Shaping a minibinder against a CoA-binding domain

A phenylalanine on one of the target's helices marked the binding site, with a polar loop beside it. Farther along lay a helical stretch bearing a valine, a glutamate and neighbouring tyrosines. The target was a CoA-binding domain-containing protein, possibly just one domain of it, and the binder was a helical minibinder of 65 residues.

Target sequence: MNTLVRNFLAADRFAVVGASTNRSKFGNKVLRCYLWREKTVFPVNPREEEIEGKKCVKSLSDLADPQDVSVSVVTPPAVTLGVVEEAGRLGVKRLWLQPGSENDEVLSKAEELGLQIIHGEPCVLVELGYYAPGGLGSSSSDGGEGSGGGGGSGSGSSL

Starting binder: MSEVLERIIQTEIYKEAYKVWEKNGEAPQFEAIARYFDRKLEEKNLSVDEKIDEFKEFLRYLLDQ

Predicted starting complex, target first:
């Protein structure tokens, strides 16, 4: 596991910028991934009071001690640009830009602000959801042994 | 493209997933996540058929969640 990913996931508190009420959007799935893993997570959404039973904050600045929060970003690149700028001002140390949340302008701004971010291909749904301990994929690793009883019950015979 | 990815994109479950995220305007994000998952599978000591089965489980996880 990437050192940045390990440090990100070791935090006590998480936020999802781009959290959505629509369960088919990735902003909702990422939020529910944190909830399923029993993480303390805050949906960030300026228009909704509550998402998936969690009270929203309007922006990262509404979090207590935002520098200690690991922040998942699931927004279009134009929105992500403002999030990166705000994170820089608030001293946020750990940002994870989900696939599709970045472009060259976003990455240039993060570099200008001296931020180190998880970006490119890594996806929290794979790392924290599917493959983390107790997940569907946790037993399908190393050695090719048939200890994937949980994975087997998930039925690889699906359509 | 890996053999696993070539085969998974032809399955009904991949096509269903693609349509869901295409409708949401998130098809590029879905495709990127699928490519990342394929690379994670390449690290596994599994047969091609077993990797296909696991990929389908991941797609079901995304669709059912």
């Amino acid at each position: 596991m990437n050192t940045l990913v390990r440090n990100f996931l070791a935090a006590d508190r998480f936020a999802v910028v781009g959290a959505s009420t629509n369960r088919s959007k990735f902003g909702n799935k990422v939020l529910r991934c944190y909830l399923w893993r029993e993480k303390t997570v805050f949906p960030v959404n300026p228009r909704e009071e509550e998402i998936e039973g969690k009270k929203c904050v309007k922006s990262l600045s509404d979090l207590a001690d935002p520098q200690d929060v690991s922040v998942s970003v699931v927004t279009p690149p134009a929105v992500t640009l403002g999030v990166v700028e705000e994170a820089g001002r608030l001293g946020v140390k750990r940002l994870w830009l989900q696939p599709g949340s970045e472009n060259d302008e976003v990455l240039s701004k993060a570099e200008e602000l001296g931020l180190q971010i998880i970006h490119g291909e890594p996806c929290v749904l794979v790392e924290l959801g599917y493959y983390a301990p107790g997940g569907l994929g946790s037993s399908s690793s190393d050695g090719g042994e048939g200890s994937g009883g949980g994975g087997g019950s998930g039925s690889g015979s699906s359509l | 493209m890996s053999e696993v990815l070539e085969r998974i994109i032809q399955t009904e479950i991949y096509k269903e997933a693609y349509k869901v995220w295409e409708k949401n305007g998130e098809a590029p994000q879905f495709e990127a996540i699928a490519r990342y998952f394929d690379r994670k599978l390449e690290e596994k000591n599994l047969s091609v058929d077993e990797k296909i089965d696991e990929f389908k489980e991941f797609l079901r996880y995304l669709l059912d969640q």

Nothing here was measured in a laboratory; all structures and binding effects were computational predictions. Each round made one swap in the parent, meaning the best binder so far, and compared the variant with it.

The first round, E57R in the binder's helix 4, left predicted affinity about the same. Glu57 had only grazed the target's Tyr130 and Gly156, whereas arginine lay against Tyr130, and binder Arg35 gained a salt bridge to target Glu121. These added contacts brought no clear benefit, and the parent stayed.

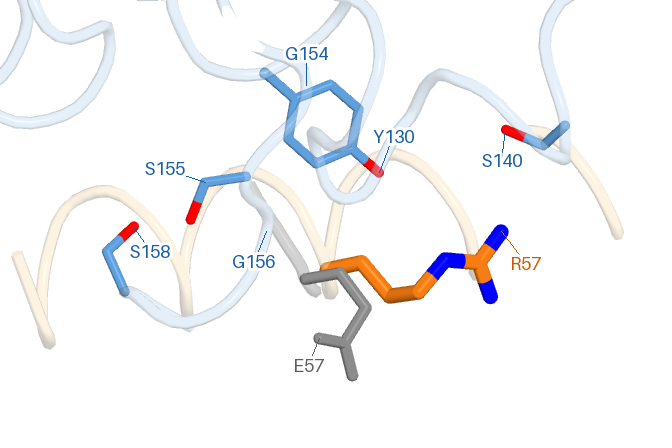
E57R near target Tyr130 and Gly156, with the old side chain in gray, the new one in orange and target residues in blue. In every panel, a dashed line is a polar contact in that particular model; the description keeps to bonds found in a majority of the models.

F30H, in helix 3, was predicted to impair binding severely. Histidine still met the target's Phe26, as phenylalanine had, but the pose shifted and binder Trp21 lost its hold on target Ser24, Phe26 and Lys29. A more polar ring may have been a poor support for this cluster of aromatic side chains.

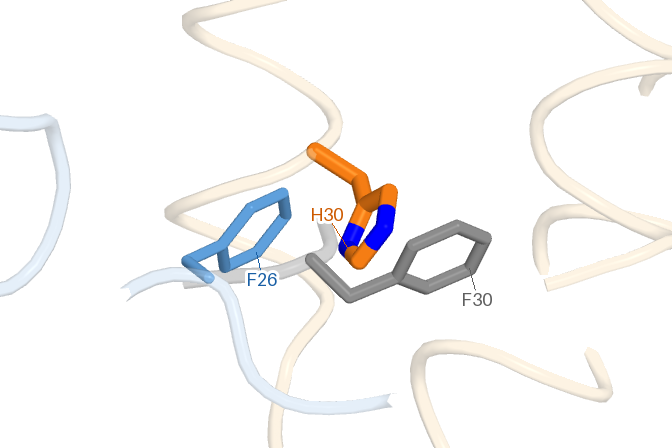
F30H beside target Phe26.

With E54I, in helix 4, predicted affinity decreased sharply. Glu54 had rested against the target's Tyr130, hydrogen-bonded to it through the backbone, and also hydrogen-bonded to Tyr131. The variant could not be placed reliably, so its contacts were unknown. A branched, nonpolar side chain plausibly fitted badly among these polar interactions.

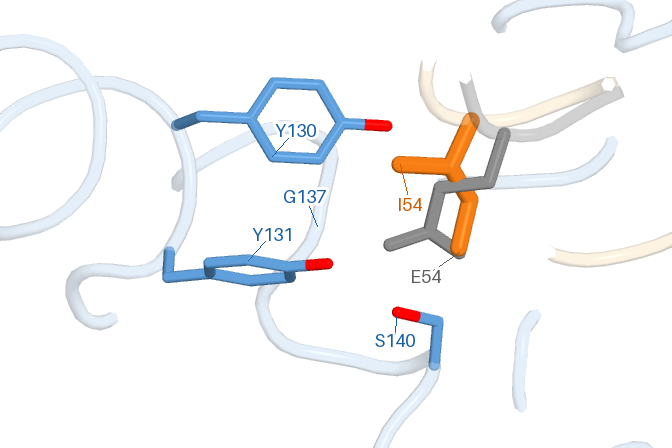
E54I laid onto the parent's pose, near target Tyr130 and Tyr131.

F58V, also in helix 4, scored about level with the parent. Phe58 had covered the target's Val126 and Tyr130, while the smaller valine met Tyr131 in a shifted pose. Binder Lys40 reached target Val126, but binder Phe37 left Tyr130. Gains and losses across the interface may have cancelled, and the swap was not kept.

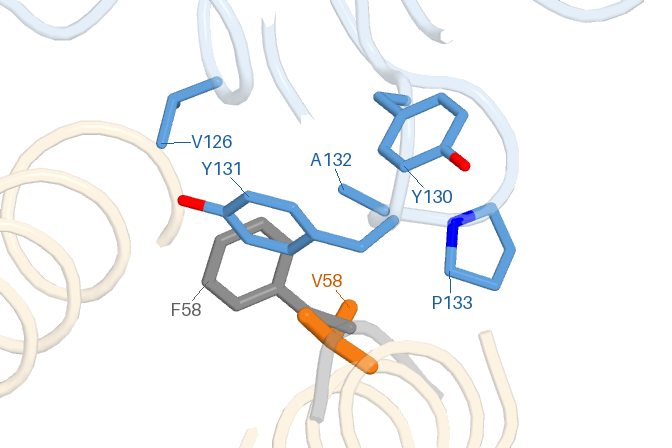
F58V with target Val126, Tyr130 and Tyr131.

I33R, in helix 3, was predicted to be very harmful. Ile33 had nestled among the target's Phe26, Pro99 and Cys123, and with arginine no dependable arrangement of the complex emerged. The likely difficulty was forcing a long, charged side chain into a nonpolar patch, where it would give up water without finding a partner for its charge.

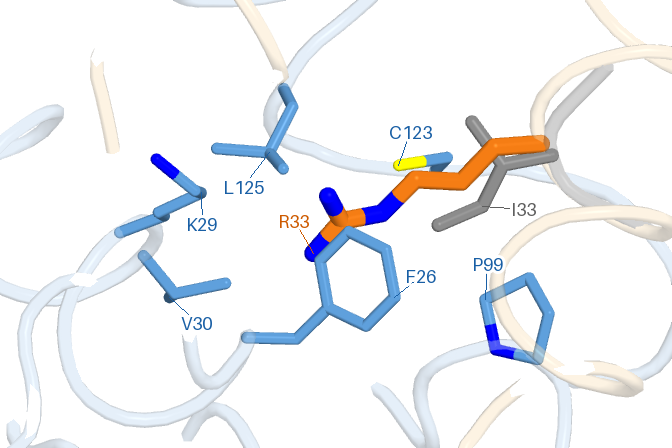
I33R laid onto the parent's pose, among target Phe26, Pro99 and Cys123.

N24K, in helix 2, scored far below the parent. Asn24 had hydrogen-bonded to the target's Ser24, including its backbone, and leaned against Lys25. The variant's placement was uncertain. A short amide can both donate and accept hydrogen bonds, while lysine only donates, and its positive charge may also have been unwelcome beside the target's Lys25.

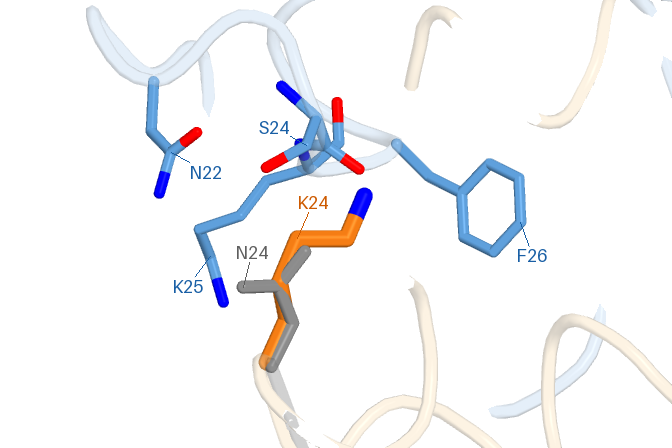
N24K laid onto the parent's pose, beside target Ser24 and Lys25.

N45S, in the loop between helices 3 and 4, was predicted to be harmless. Asn45 had no lasting contact with the target, and serine merely brushed Gly144 in the target's glycine-rich tail. Exchanging small polar residues at the margin apparently mattered little, and the parent was retained.

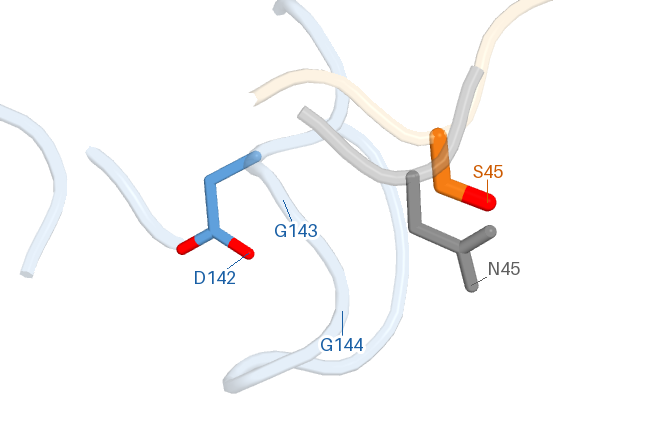
N45S near target Asp142, Gly143 and Gly144.

L46F, in the same loop, was predicted to diminish binding greatly. Leu46 had not been a steady partner of any target residue, yet the variant had no trustworthy docked position. The contacts did not explain this result. One possibility was that the larger ring disturbed the binder's own packing.

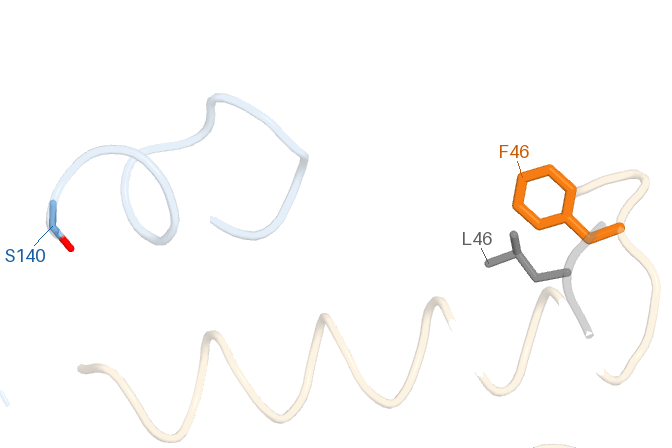
L46F near target Ser140.

Predicted affinity decreased steeply with K44L, another loop swap. Lys44 had lain against the target's Tyr131, and the leucine variant did not settle into a credible complex. Lysine can lay its carbon chain along a ring while leaving its charged tip in water, a combination that the shorter, wholly nonpolar leucine presumably could not replace.

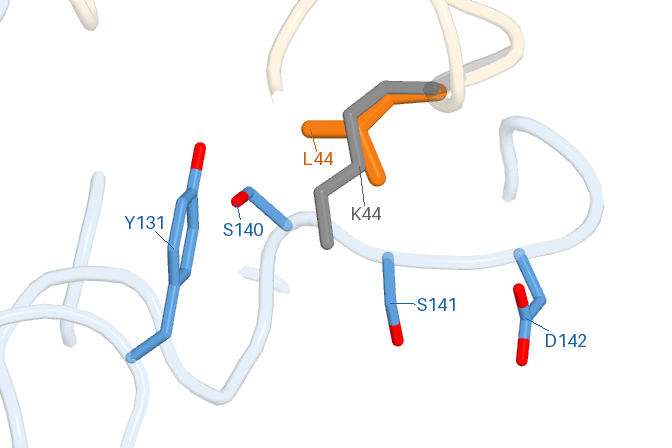
K44L laid onto the parent's pose, near target Tyr131 and Ser141.

K56E, in helix 4, had little effect on predicted binding. Neither lysine nor glutamate engaged the target consistently, although neighbouring binder Glu57 picked up a hydrogen bond to target Tyr130. Tolerance of a full charge reversal suggested that this position lay outside the working interface. The parent stood.

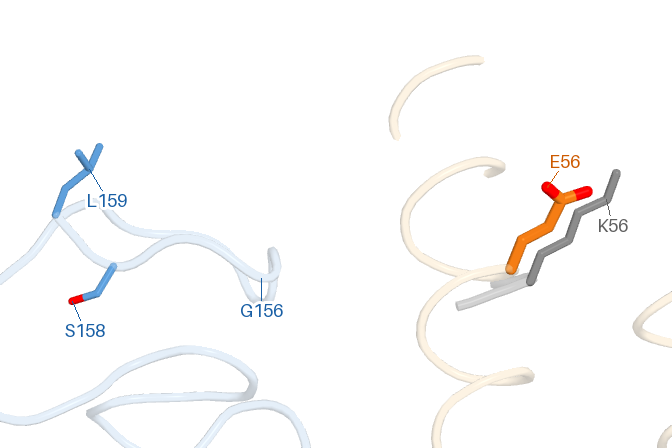
K56E near target Gly156, Ser158 and Leu159.

Q65V, at the binder's C-terminus, scored much like the parent. Backbone hydrogen bonds to the target's Lys29 and Arg32 survived the swap, and valine added a contact with Lys29. Since any residue here offers the same backbone atoms, the side chain probably counted for little. Glutamine remained.

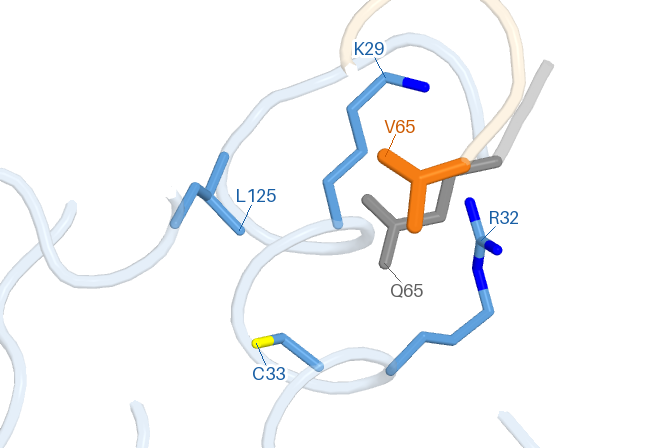
Q65V with target Lys29 and Arg32.

F30T, back in helix 3, was predicted to impair binding. Threonine did not maintain the contact that Phe30 had made with the target's Phe26, and binder Trp21 lost touch with target Lys29. Both replacements at this position were thus more polar and both loosened Trp21, suggesting that the nonpolar ring helped organize its neighbours. Why threonine cost less than histidine was unclear.

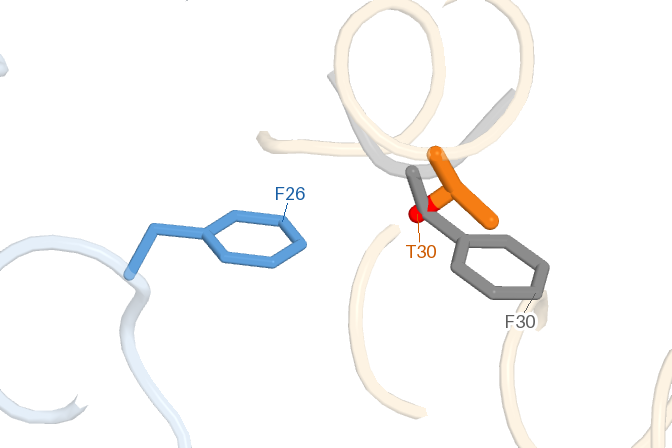
F30T beside target Phe26.

R60L, in helix 4, was predicted to be neutral. Arg60 had made only glancing contact with Leu159 at the end of the target's tail, and leucine found no regular partner. So faint an interaction was apparently dispensable, but removing it offered nothing, and the swap was set aside.

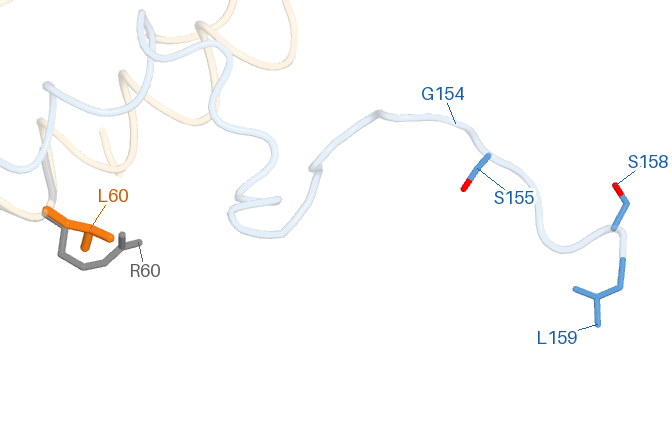
R60L near target Ser158 and Leu159.

With E57S, predicted affinity again hardly moved. Serine made a hydrogen bond to the target's Tyr130, which the binder's glutamate had scarcely reached. An exposed hydrogen bond often just replaces one with water, which could explain the lack of gain. The starting design was still the parent.

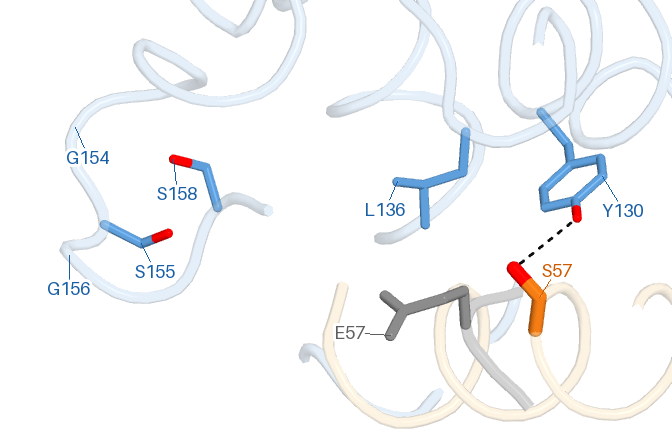
E57S beside target Tyr130 and Leu136.

W21F, in helix 2, was predicted to boost binding. Trp21 had sat against the target's Phe26 and Lys29 and hydrogen-bonded to the backbone of Ser24. Phenylalanine gave up that bond but kept the packing, while binder Glu54 gained contact with target Tyr131. The smaller ring may have fitted more comfortably, with packing mattering more than the lost bond. This variant became the parent.

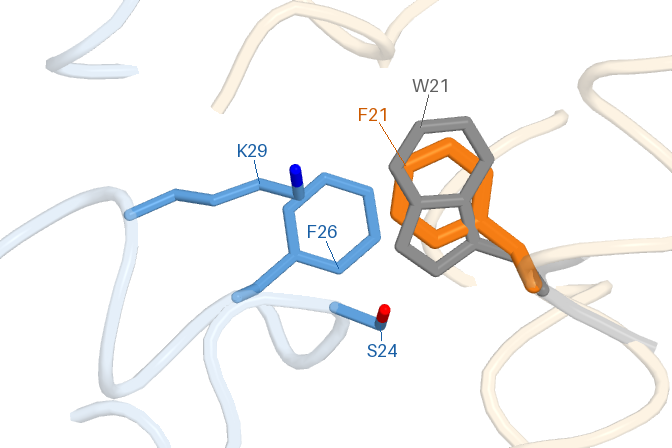
W21F with target Ser24, Phe26 and Lys29.

E57A, made on that new parent, scored about the same as it did. Here Glu57 had touched the target's Tyr130 and Leu136, and alanine kept only Tyr130. Arginine, serine and alanine had now all been tolerated, implying that neither charge nor length mattered much at this position. Glutamate was left in place.

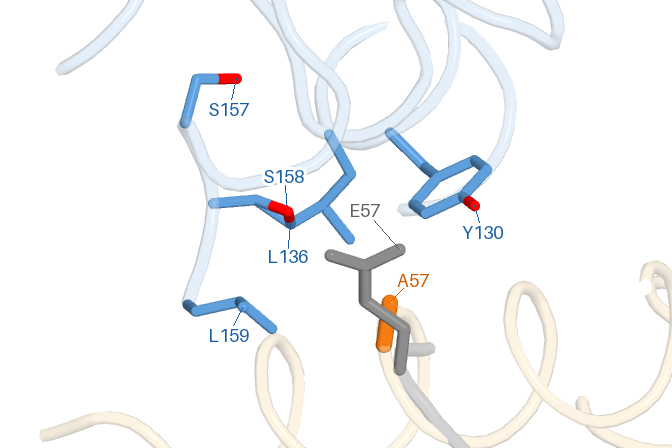
E57A near target Tyr130 and Leu136.

With Y61F, in helix 4, predicted affinity increased. Tyr61 had contacted the target's Gly129, Tyr130 and Leu136, whereas phenylalanine kept Gly129 and lay against target Trp36 and Leu125. Removing the hydroxyl probably let the ring settle into this nonpolar patch without the cost of burying a polar group. The swap was carried forward alongside W21F.

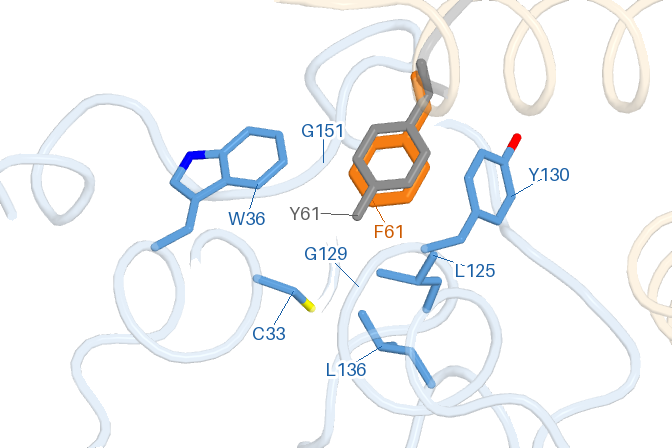
Y61F among target Trp36, Leu125, Gly129 and Tyr130.

Y36D, in helix 3, scored below this doubly changed parent. Binder Tyr36 had stretched across the target's Glu121, Pro122, Val126 and Glu127, hydrogen-bonding to Glu127. Aspartate reached only Glu121 and Pro122. It likely suffered both from lost coverage and from placing a negative charge near the target's glutamates, and it was discarded.

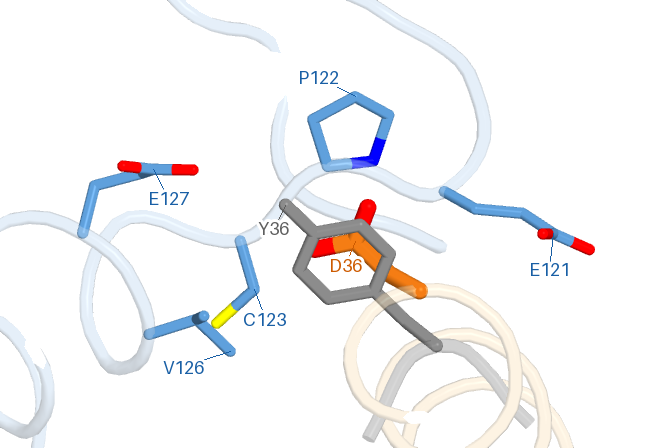
Y36D with target Glu121, Pro122, Val126 and Glu127.

The best design overall therefore carried W21F and Y61F. It scored above the starting binder, and its interface was modelled with confidence.

Final binder: MSEVLERIIQTEIYKEAYKVFEKNGEAPQFEAIARYFDRKLEEKNLSVDEKIDEFKEFLRFLLDQ

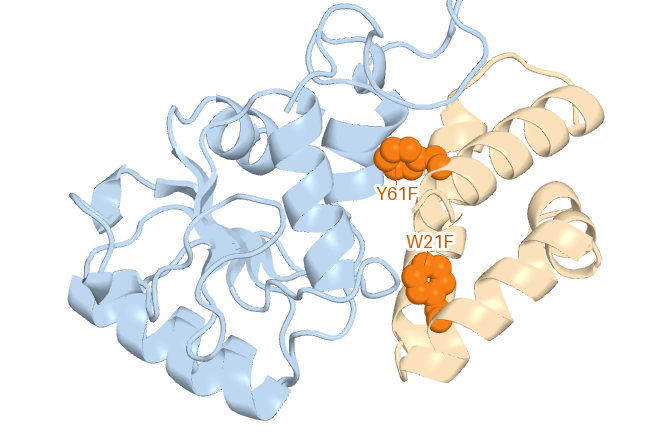
The final complex, with the target in pale blue, the binder in pale orange and side chains that differ from the start as orange spheres.

Taken together, the predictions favored nonpolar side chains around the target's Phe26: phenylalanine at binder positions 21 and 30, and isoleucine at 33, which also reached target Pro99 and Cys123. They favored phenylalanine at binder position 61, against target Trp36 and Leu125. Binder Phe37 and Phe58 covered target Val126 and Tyr130, although the former was never varied and the latter could shrink to valine at little predicted cost.

Around these patches, the predictions favored keeping the binder's polar residues: Asn24 for the target's Ser24, Tyr36 for Glu127, and Lys44 and Glu54 beside Tyr131 and Tyr130. Binder Arg39 and Lys40 supplied salt bridges to target Glu121 and Glu127, though neither was tested. Binder positions 45, 56, 57, 60 and 65 accepted the swaps tried without a clear predicted gain. The changes to avoid in the binder were polar residues at 30, arginine at 33, lysine at 24, an acid at 36, aliphatic replacements at 44 and 54, and a bulky ring at 46.